# Fitting a minibinder to phenylalanyl-tRNA synthetase

How does a small protein grip a surface made largely of loops, where backbone groups, aromatic rings and acidic side chains lie close together? Covering the rings can pay, but any polar group stripped of water needs a new partner. That is the problem at this site on the alpha subunit of phenylalanyl-tRNA synthetase from Bacillales.

Target sequence: MKFTNTKIENIVVDFNRLTAVMEEHRFVLAGQWDYERVTYDYKFEVLQHVYYLRIRGVAVKGDIGGSHAEVKLLAPLLGKHYYPHGVEYGADETFPTNVLQKSEQLLQNIEKELEELAITE

Starting binder: GSGYRLVSARLEGSRLMVELYNEAGLSEEEQRRRVNAVARRLMRRFRERGYYVPINVNGLKLFIMFKRDVPESERESFERMIREILEEV

Here is the predicted structure of the unmutated complex.
């Protein structure tokens, strides 16, 4: 599932400030680090099922290893973990109401905070 | 000082394998944040030395993947750099 109606997509934010906002909302940086891309994941555990709300970003100024990286955010994704095949983010996936509602609440709160931190030309 | 100790820094060909120990007994969430801070500082320090390397973090283990083999003589210099970073975080 892809969230195309948020204002999160294309916001540019300082990497340090972005990470602080995401971690405050219990998102975790993915364990694979490179200089250009960042991924933040929020894990849901509902009964026997695992879901991820994922927010990705791309460095547009500086790099992730530097002190002054600016990151452009991509559209948020929600996916279900299918053991052992991994997480599927397809458009035809269905989700529990509480996962959808929490995801929307998280994205609304994050959007508001990131808009205040947004870097504009 | 930070409650983290370097267990090992092993250089095998094009891979540097770093293992840390959590002396402070931090929660899993706090541990992850601090290990990520170490990884980011390593990426900066390696870039300053002319290396562009991805780093995989798995718990207290960091795997730095060089594009080419690195001489064993560099290991002590990398180990010193890691210890400096651990004093900062």
């Amino acid at each position: 599932m892809k969230f195309t109606n948020t204002k999160i997509e294309n916001i540019v934010v300082d990497f340090n400030r972005l990470t602080a906002v995401m971690e405050e909302h219990r998102f975790v940086l993915a364990g694979q680090w490179d200089y250009e891309r960042v991924t933040y994941d929020y894990k849901f555990e509902v009964l026997q099922h695992v879901y991820y709300l994922r927010i990705r970003g791309v460095a547009v100024k500086g790099d992730i290893g530097g002190s002054h990286a600016e990151v452009k955010l991509l559209a948020p994704l929600l996916g279900k973990h299918y053991y052992p095949h991994g997480v599927e983010y397809g458009a035809d996936e269905t989700f529990p109401t509480n996962v959808l509602q929490k995801s929307e609440q998280l994205l609304q709160n994050i959007e508001k905070e990131l808009e205040e931190l947004a870097i504009t030309e | 000082g930070s409650g983290y100790r370097l267990v090992s820094a092993r250089l095998e060909g094009s891979r540097l394998m770093v293992e840390l120990y959590n002396e402070a007994g931090l929660s899993e969430e706090e541990q992850r944040r601090r290990v990520n801070a170490v990884a980011r500082r390593l990426m900066r320090r390696f870039r300053e030395r002319g290396y562009y390397v991805p780093i995989n973090v798995n718990g207290l283990k960091l795997f730095i993947m060089f594009k080419r083999d690195v001489p064993e003589s560099e290991r002590e210099s990398f180990e010193r750099m890691i210890r400096e970073i651990l004093e900062e975080v």

The binder meets the site with its first helix, its third strand and the loop leading into that strand. Each mutant is built from, and compared with, the best design so far, called the template. Residues belong to the binder unless marked as the target's. All structures and outcomes here are computed, not measured.

## 1. R47S

R47, on the first helix, rests against target Y35 and forms a salt bridge with target D63. Does R47S favour binding or disfavour it?

Prediction: It strongly disfavours it. The mutant cannot be placed reliably on the target. Serine is short and neutral, so it presumably cannot replace arginine's reach or charge.

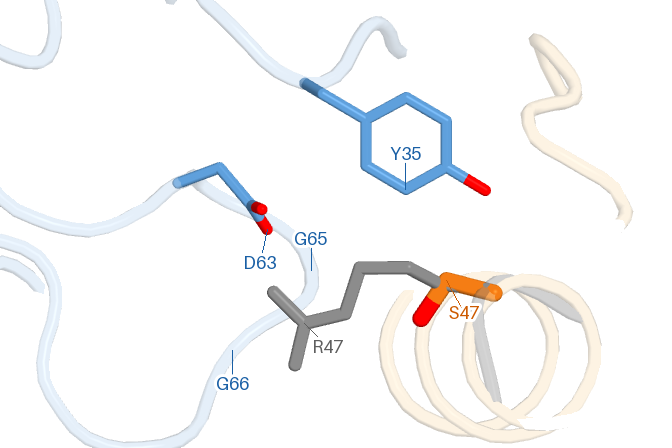
R47S laid onto the template's pose, with the old side chain gray, the new one orange, and target Y35, D63, G65 and G66 blue. Throughout, dashed lines are the polar contacts of just the one model drawn; only those that persist from model to model count as bonds in the text.

## 2. Y52S

Y52, in the loop, also lies against target Y35. Does the Y52S mutant hold on to the target more tightly?

Prediction: Seemingly not; its grip loosens greatly. No trustworthy bound arrangement emerges, perhaps because serine offers the target's ring so little surface.

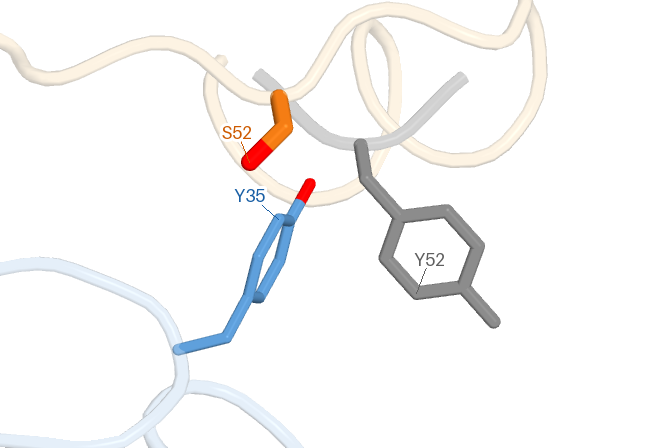
Y52S beside target Y35.

## 3. P54T

P54, on the third strand, only grazes target W33. Would ordering P54T give us a better binder than we have now?

Prediction: Yes, a far better binder, and it becomes the template. Threonine also just grazes target W33. Elsewhere, R40 gains a hydrogen bond to the backbone of target G65, V53 trades its backbone hydrogen bond with target Y35 for packing, and R33 leaves target E23. The benefit may lie in the backbone, since threonine suits strands much better than proline does.

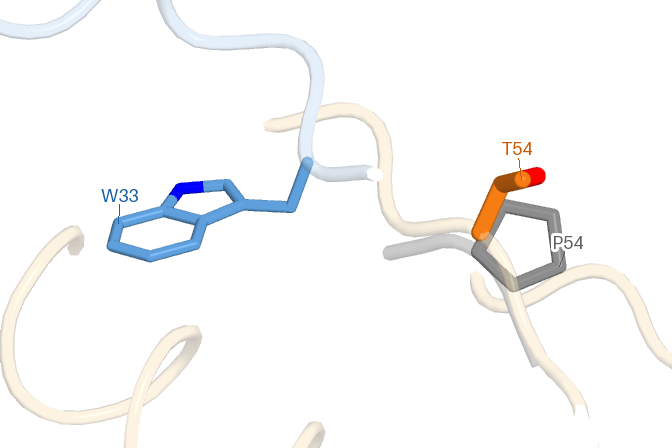
P54T beside target W33.

## 4. N56F

N56, further along the strand, brushes target G31. Does N56F favour binding or disfavour it?

Prediction: Neither, it seems, so the template stays. The ring settles against target G31 and Q32, while N36 loses a hydrogen bond to the backbone of target L29. Gain and loss may cancel.

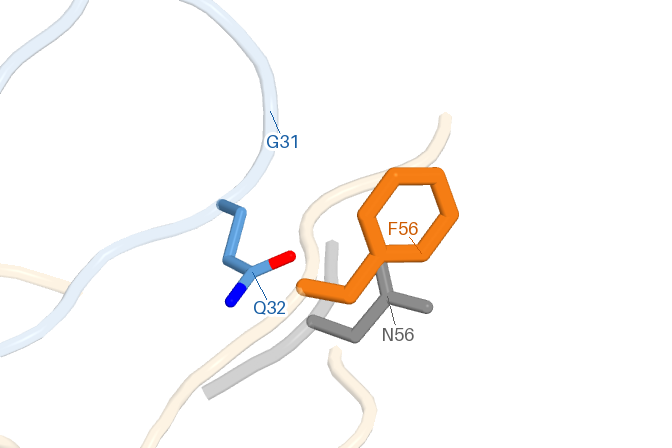
N56F with target G31 and Q32.

## 5. R47S

With T54 in place, R47 still touches target Y35 and pairs with target D63. Does the R47S mutant hold on more tightly in this setting?

Prediction: Seemingly not; its grip loosens sharply. Serine keeps contact with target Y35 but loses target D63, which points to the salt bridge as the missing piece.

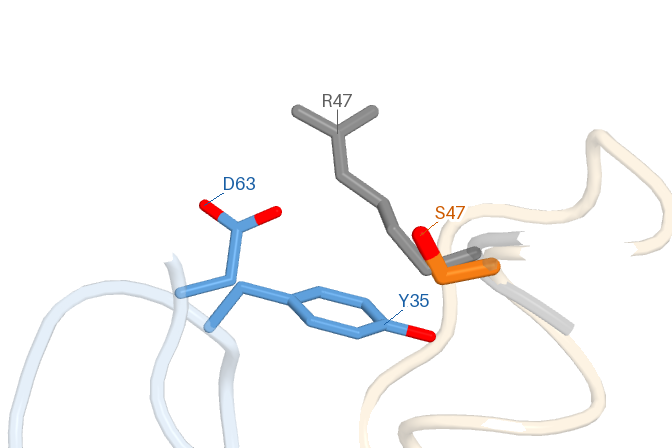
R47S with target Y35 and D63.

## 6. V57I

V57, on the strand, sits against target G31, and their backbones share a hydrogen bond. Would ordering V57I give us a better binder?

Prediction: Yes, a better binder, and the edit joins the template. The contacts are unchanged and do not explain the gain. Isoleucine keeps valine's strand-friendly branching, and its extra carbon may fill space more snugly.

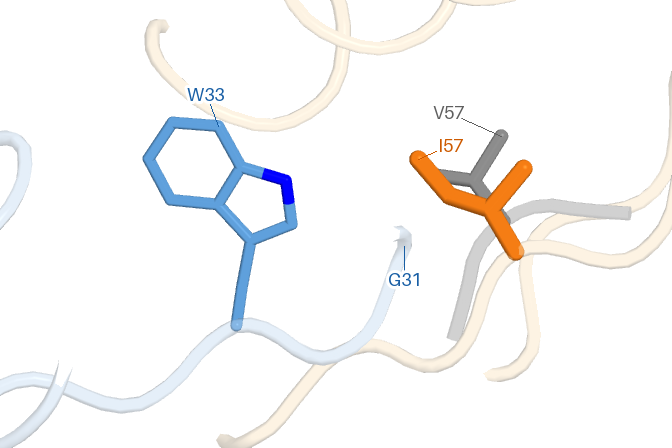
V57I with target G31 and W33.

## 7. R47S

In the template carrying T54 and I57, R47 retains its contact with target Y35 and its bridge to target D63. Does R47S favour binding here or disfavour it?

Prediction: It heavily disfavours it. Again the ring contact survives and the bridge disappears. The strand edits apparently cannot make up for that charge pair.

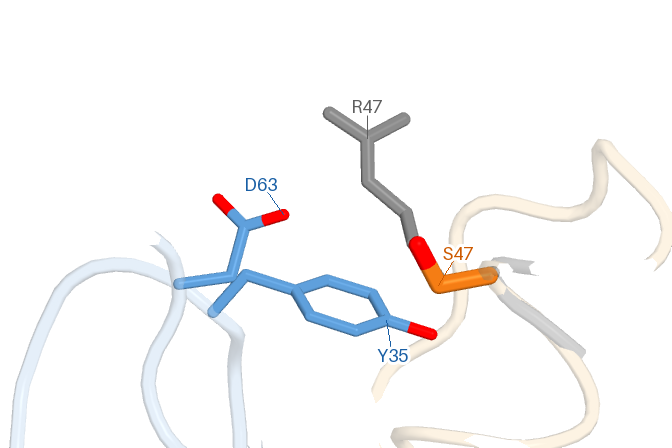
R47S near target Y35 and D63.

## 8. R32F+E48D+Y52R

On the helix, R32 leans on target V28 and E48 has no lasting target contact; in the loop, Y52 meets target Y35. Does the R32F+E48D+Y52R mutant hold on more tightly?

Prediction: Seemingly yes, and all three edits enter the template. F32 covers target V28 and G31, D48 stays out of the interface, and R52 keeps target Y35 while bridging to target D63. Among other shifts, R40 reaches target T19, I55 settles on target W33, and E29 loses its salt bridge to target R26. This mutant alone cannot tell us which edit helps.

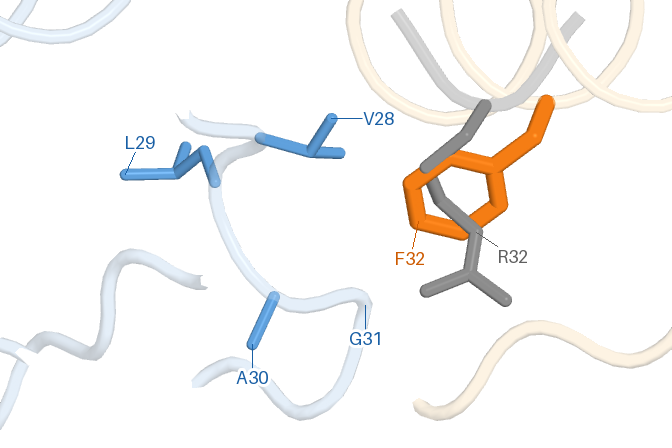
R32F with target V28, L29, A30 and G31.

## 9. N36A

N36, on the helix, lies against target W33 and hydrogen-bonds both to it and to the backbone of target L29. Would ordering N36A give us a better binder?

Prediction: No, a far worse binder, with no dependable placement. An amide can donate and accept hydrogen bonds, while a methyl does neither, so alanine probably leaves the target's polar groups unpartnered.

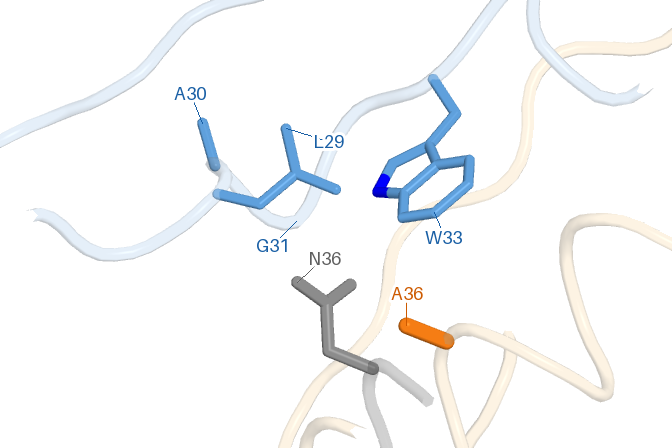
N36A with target L29, A30, G31 and W33.

## 10. V53T

V53, in the loop, nestles against target Y35. Does V53T favour binding or disfavour it?

Prediction: It disfavours it greatly, and the bound geometry becomes uncertain. Threonine has nearly valine's shape but swaps a methyl for a hydroxyl, suggesting that this spot needs a nonpolar surface.

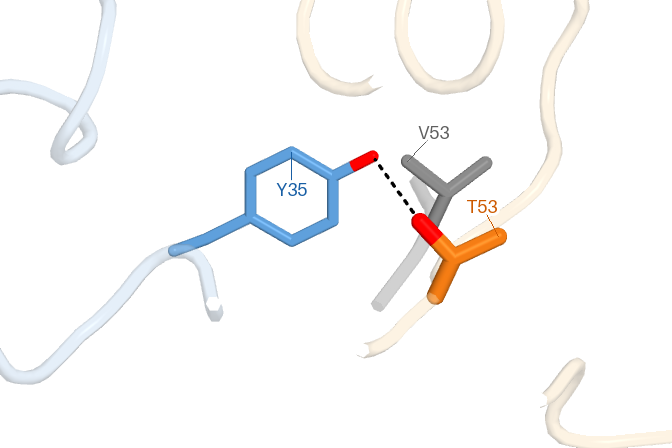
V53T beside target Y35.

## 11. R44P+R52W+I55F

R44, on the helix, skims target G65, G66 and S67. R52 engages target Y35 and D63, while I55, on the strand, touches target W33 and pairs with its backbone. Does the R44P+R52W+I55F mutant grip more tightly?

Prediction: Seemingly not; its grip loosens drastically, and no reliable complex appears. Proline could break the helix, tryptophan cannot form the salt bridge, and phenylalanine could crowd target W33. We cannot separate these effects.

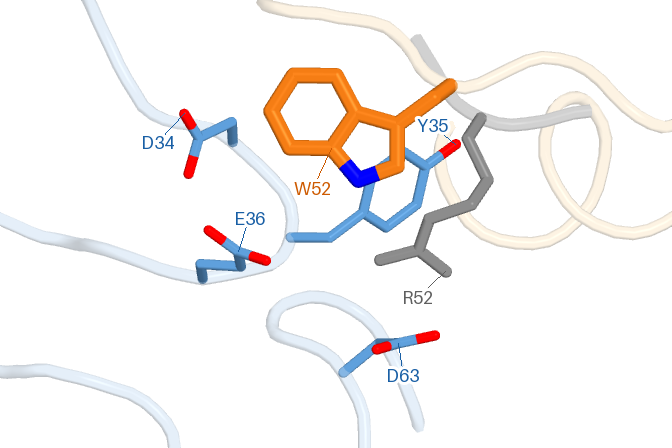
R52W with target D34, Y35, E36 and D63.

## 12. R52K

R52 lies on target Y35 and pairs its charge with target D63. Would ordering R52K give us a better binder?

Prediction: No, a much worse one. Lysine keeps the ring contact but loses the bridge, and I55 slips off the side chain of target W33. Positive charge alone seems insufficient; arginine's longer reach and flat, hydrogen-bonding tip may matter.

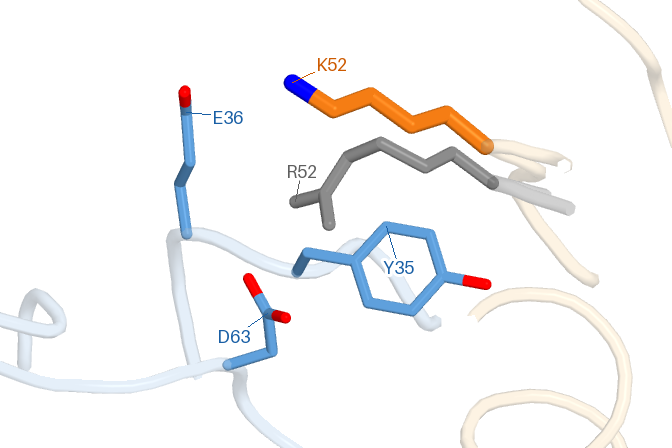
R52K with target Y35, E36 and D63.

## 13. G1Q+N36E+N56Y

G1, at the chain's start, has no steady partner. N36 hydrogen-bonds to target L29 and W33, and N56 lightly touches target G31 and Q32. Does G1Q+N36E+N56Y favour binding or disfavour it?

Prediction: It strongly disfavours it, leaving no credible placement. N36E is a natural suspect, because charged glutamate cannot donate a hydrogen bond as asparagine does, but the other edits may contribute.

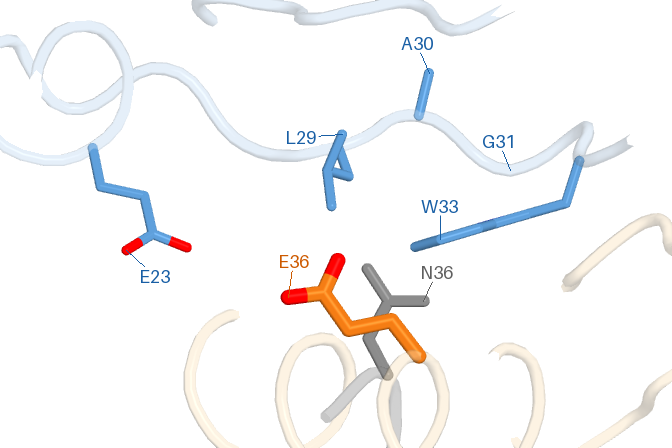
N36E with target E23, L29, A30, G31 and W33.

## 14. R52L

R52 offers packing to target Y35 and charge to target D63. Does the R52L mutant hold on more tightly?

Prediction: Seemingly not; its grip is far looser. Leucine still meets target Y35, but the bridge goes, and R40, R47 and I55 each lose some packing. Nonpolar contact alone appears inadequate here.

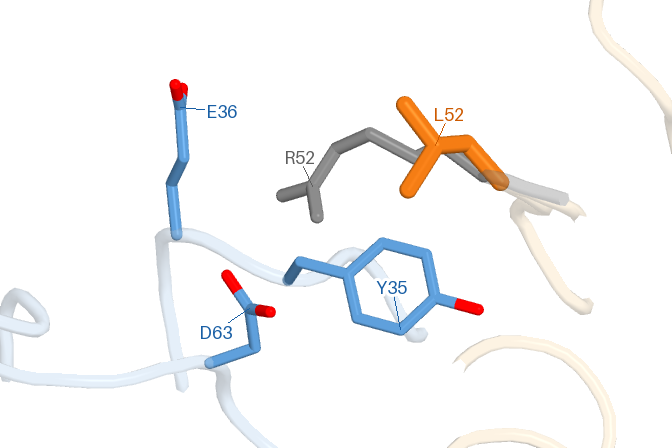
R52L with target Y35, E36 and D63.

## 15. R52Y

R52Y restores the starting tyrosine where arginine now engages target Y35 and D63. Would ordering it give us a better binder?

Prediction: No, a roughly equivalent binder, so R52 stays. Tyrosine lies against target Y35 and hydrogen-bonds to target E36. A flat group with a polar link to either nearby acid may be enough. The tie also suggests that mutant 8 owed its gain to R32F, E48D or both.

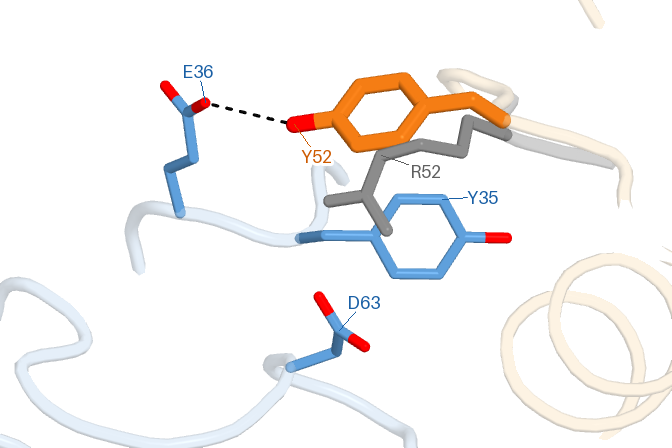
R52Y with target Y35, E36 and D63.

## 16. N36V+A39M+R47K

Along the helix, N36 hydrogen-bonds to target L29 and W33, A39 abuts target W33, and R47 engages target Y35 and D63. Does N36V+A39M+R47K favour binding or disfavour it?

Prediction: It disfavours it severely. Valine touches the same partners without hydrogen bonds, methionine meets target W33 while R40 loses it, and lysine preserves the salt bridge. Lost hydrogen bonds and crowding are plausible causes, though no edit is isolated.

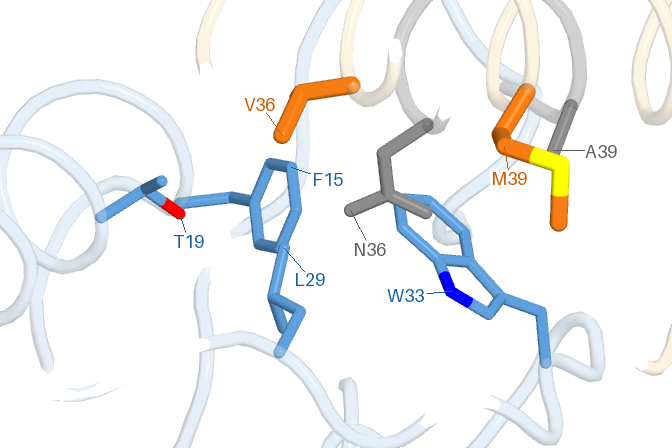
N36V+A39M, with the template laid onto the mutant's pose, near target F15, T19, L29 and W33.

## 17. F32Q

F32, on the helix, spans target V28 and G31. Does the F32Q mutant hold on more tightly?

Prediction: Seemingly not; its grip loosens. Glutamine keeps target V28 and adds a hydrogen bond to the backbone of target L29, but gives up target G31. E29 also regains its bridge to target R26. These polar gains apparently fail to repay the ring's broad cover and the packing lost by R40 and I55.

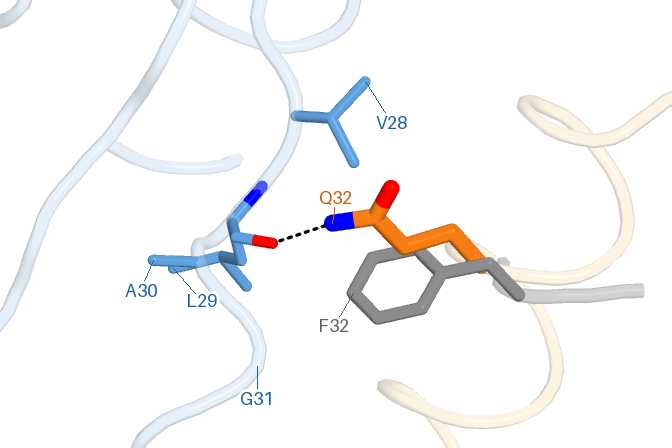
F32Q with target V28, L29, A30 and G31.

## 18. A39L

A39 presents just a methyl from the helix to target W33. Would ordering A39L give us a better binder?

Prediction: No, a far worse binder. Leucine still touches target W33, but N36 loses its hydrogen bond to that residue and I55 loses its packing there. The extra bulk probably pushes its neighbours out of position.

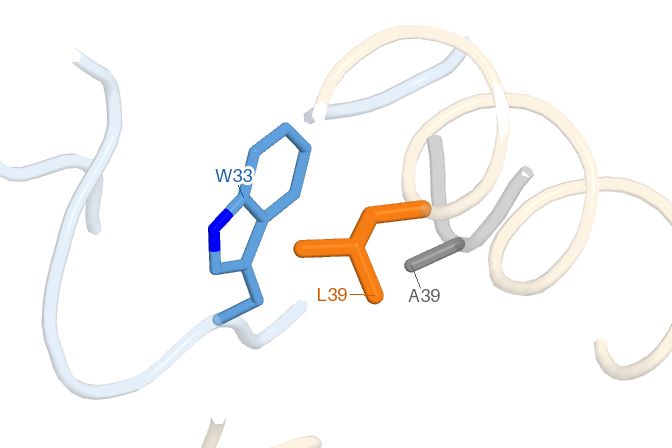
A39L beside target W33.

## 19. A39I+R40I+M43Y

A39, R40 and M43 all face target W33 from the helix. R40 also touches target F15 and T19 and hydrogen-bonds to target N16; M43 lies along target D34 and Y35, with a backbone hydrogen bond to the latter. Does A39I+R40I+M43Y favour binding or disfavour it?

Prediction: It greatly disfavours it, and the binder has no clear seat. Crowding at 39, lost polar reach at 40 and a rigid ring at 43 could each be responsible.

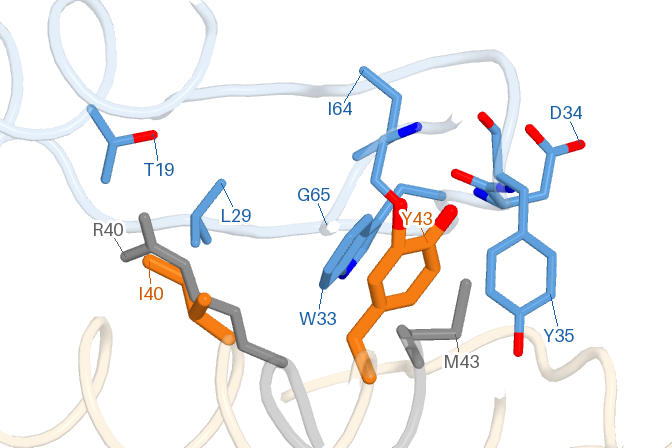
R40I+M43Y with target T19, L29, W33, D34, Y35, I64 and G65.

## What this target wants

The best design is mutant 8, carrying R32F+E48D+Y52R+P54T+V57I. It is predicted to bind far better than the starting design, with a confidently modelled interface.

Final binder: GSGYRLVSARLEGSRLMVELYNEAGLSEEEQFRRVNAVARRLMRRFRDRGYRVTININGLKLFIMFKRDVPESERESFERMIREILEEV

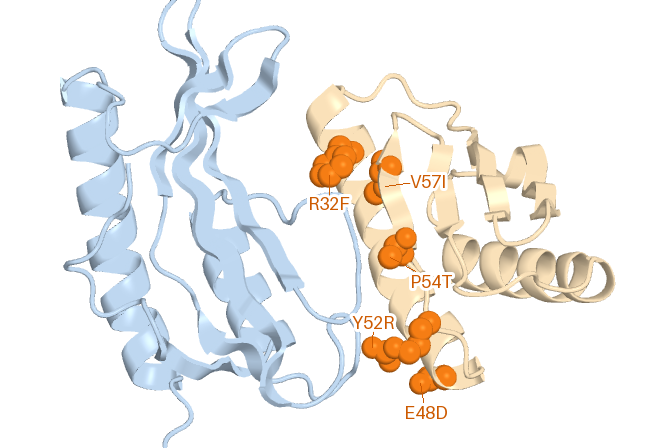
The whole final complex, with the target pale blue, the binder pale orange and side chains that differ from the start as orange spheres.

The predictions favour a close fit around target W33: a hydrogen-bonding amide at binder position 36 and a small alanine at 39, flanked by R40, M43 and I55. Those last three were changed only alongside other edits, so their individual needs remain uncertain.

Around target Y35 and D63, they favour arginine at binder position 47, nonpolar valine at 53, and arginine or tyrosine at 52, either of which can touch the ring and reach an acid. On the strand, whose backbone pairs with target G31 and W33, they prefer threonine to proline at 54 and isoleucine to valine at 57. Over target V28 and G31, phenylalanine at 32 fares better than glutamine.

The predictions argue against removing the amide at 36, adding bulk at 39, shortening 47 to serine, putting serine, lysine or leucine at 52, or making 53 polar. At this site, even an edit that preserves charge or shape can cost much of the predicted binding.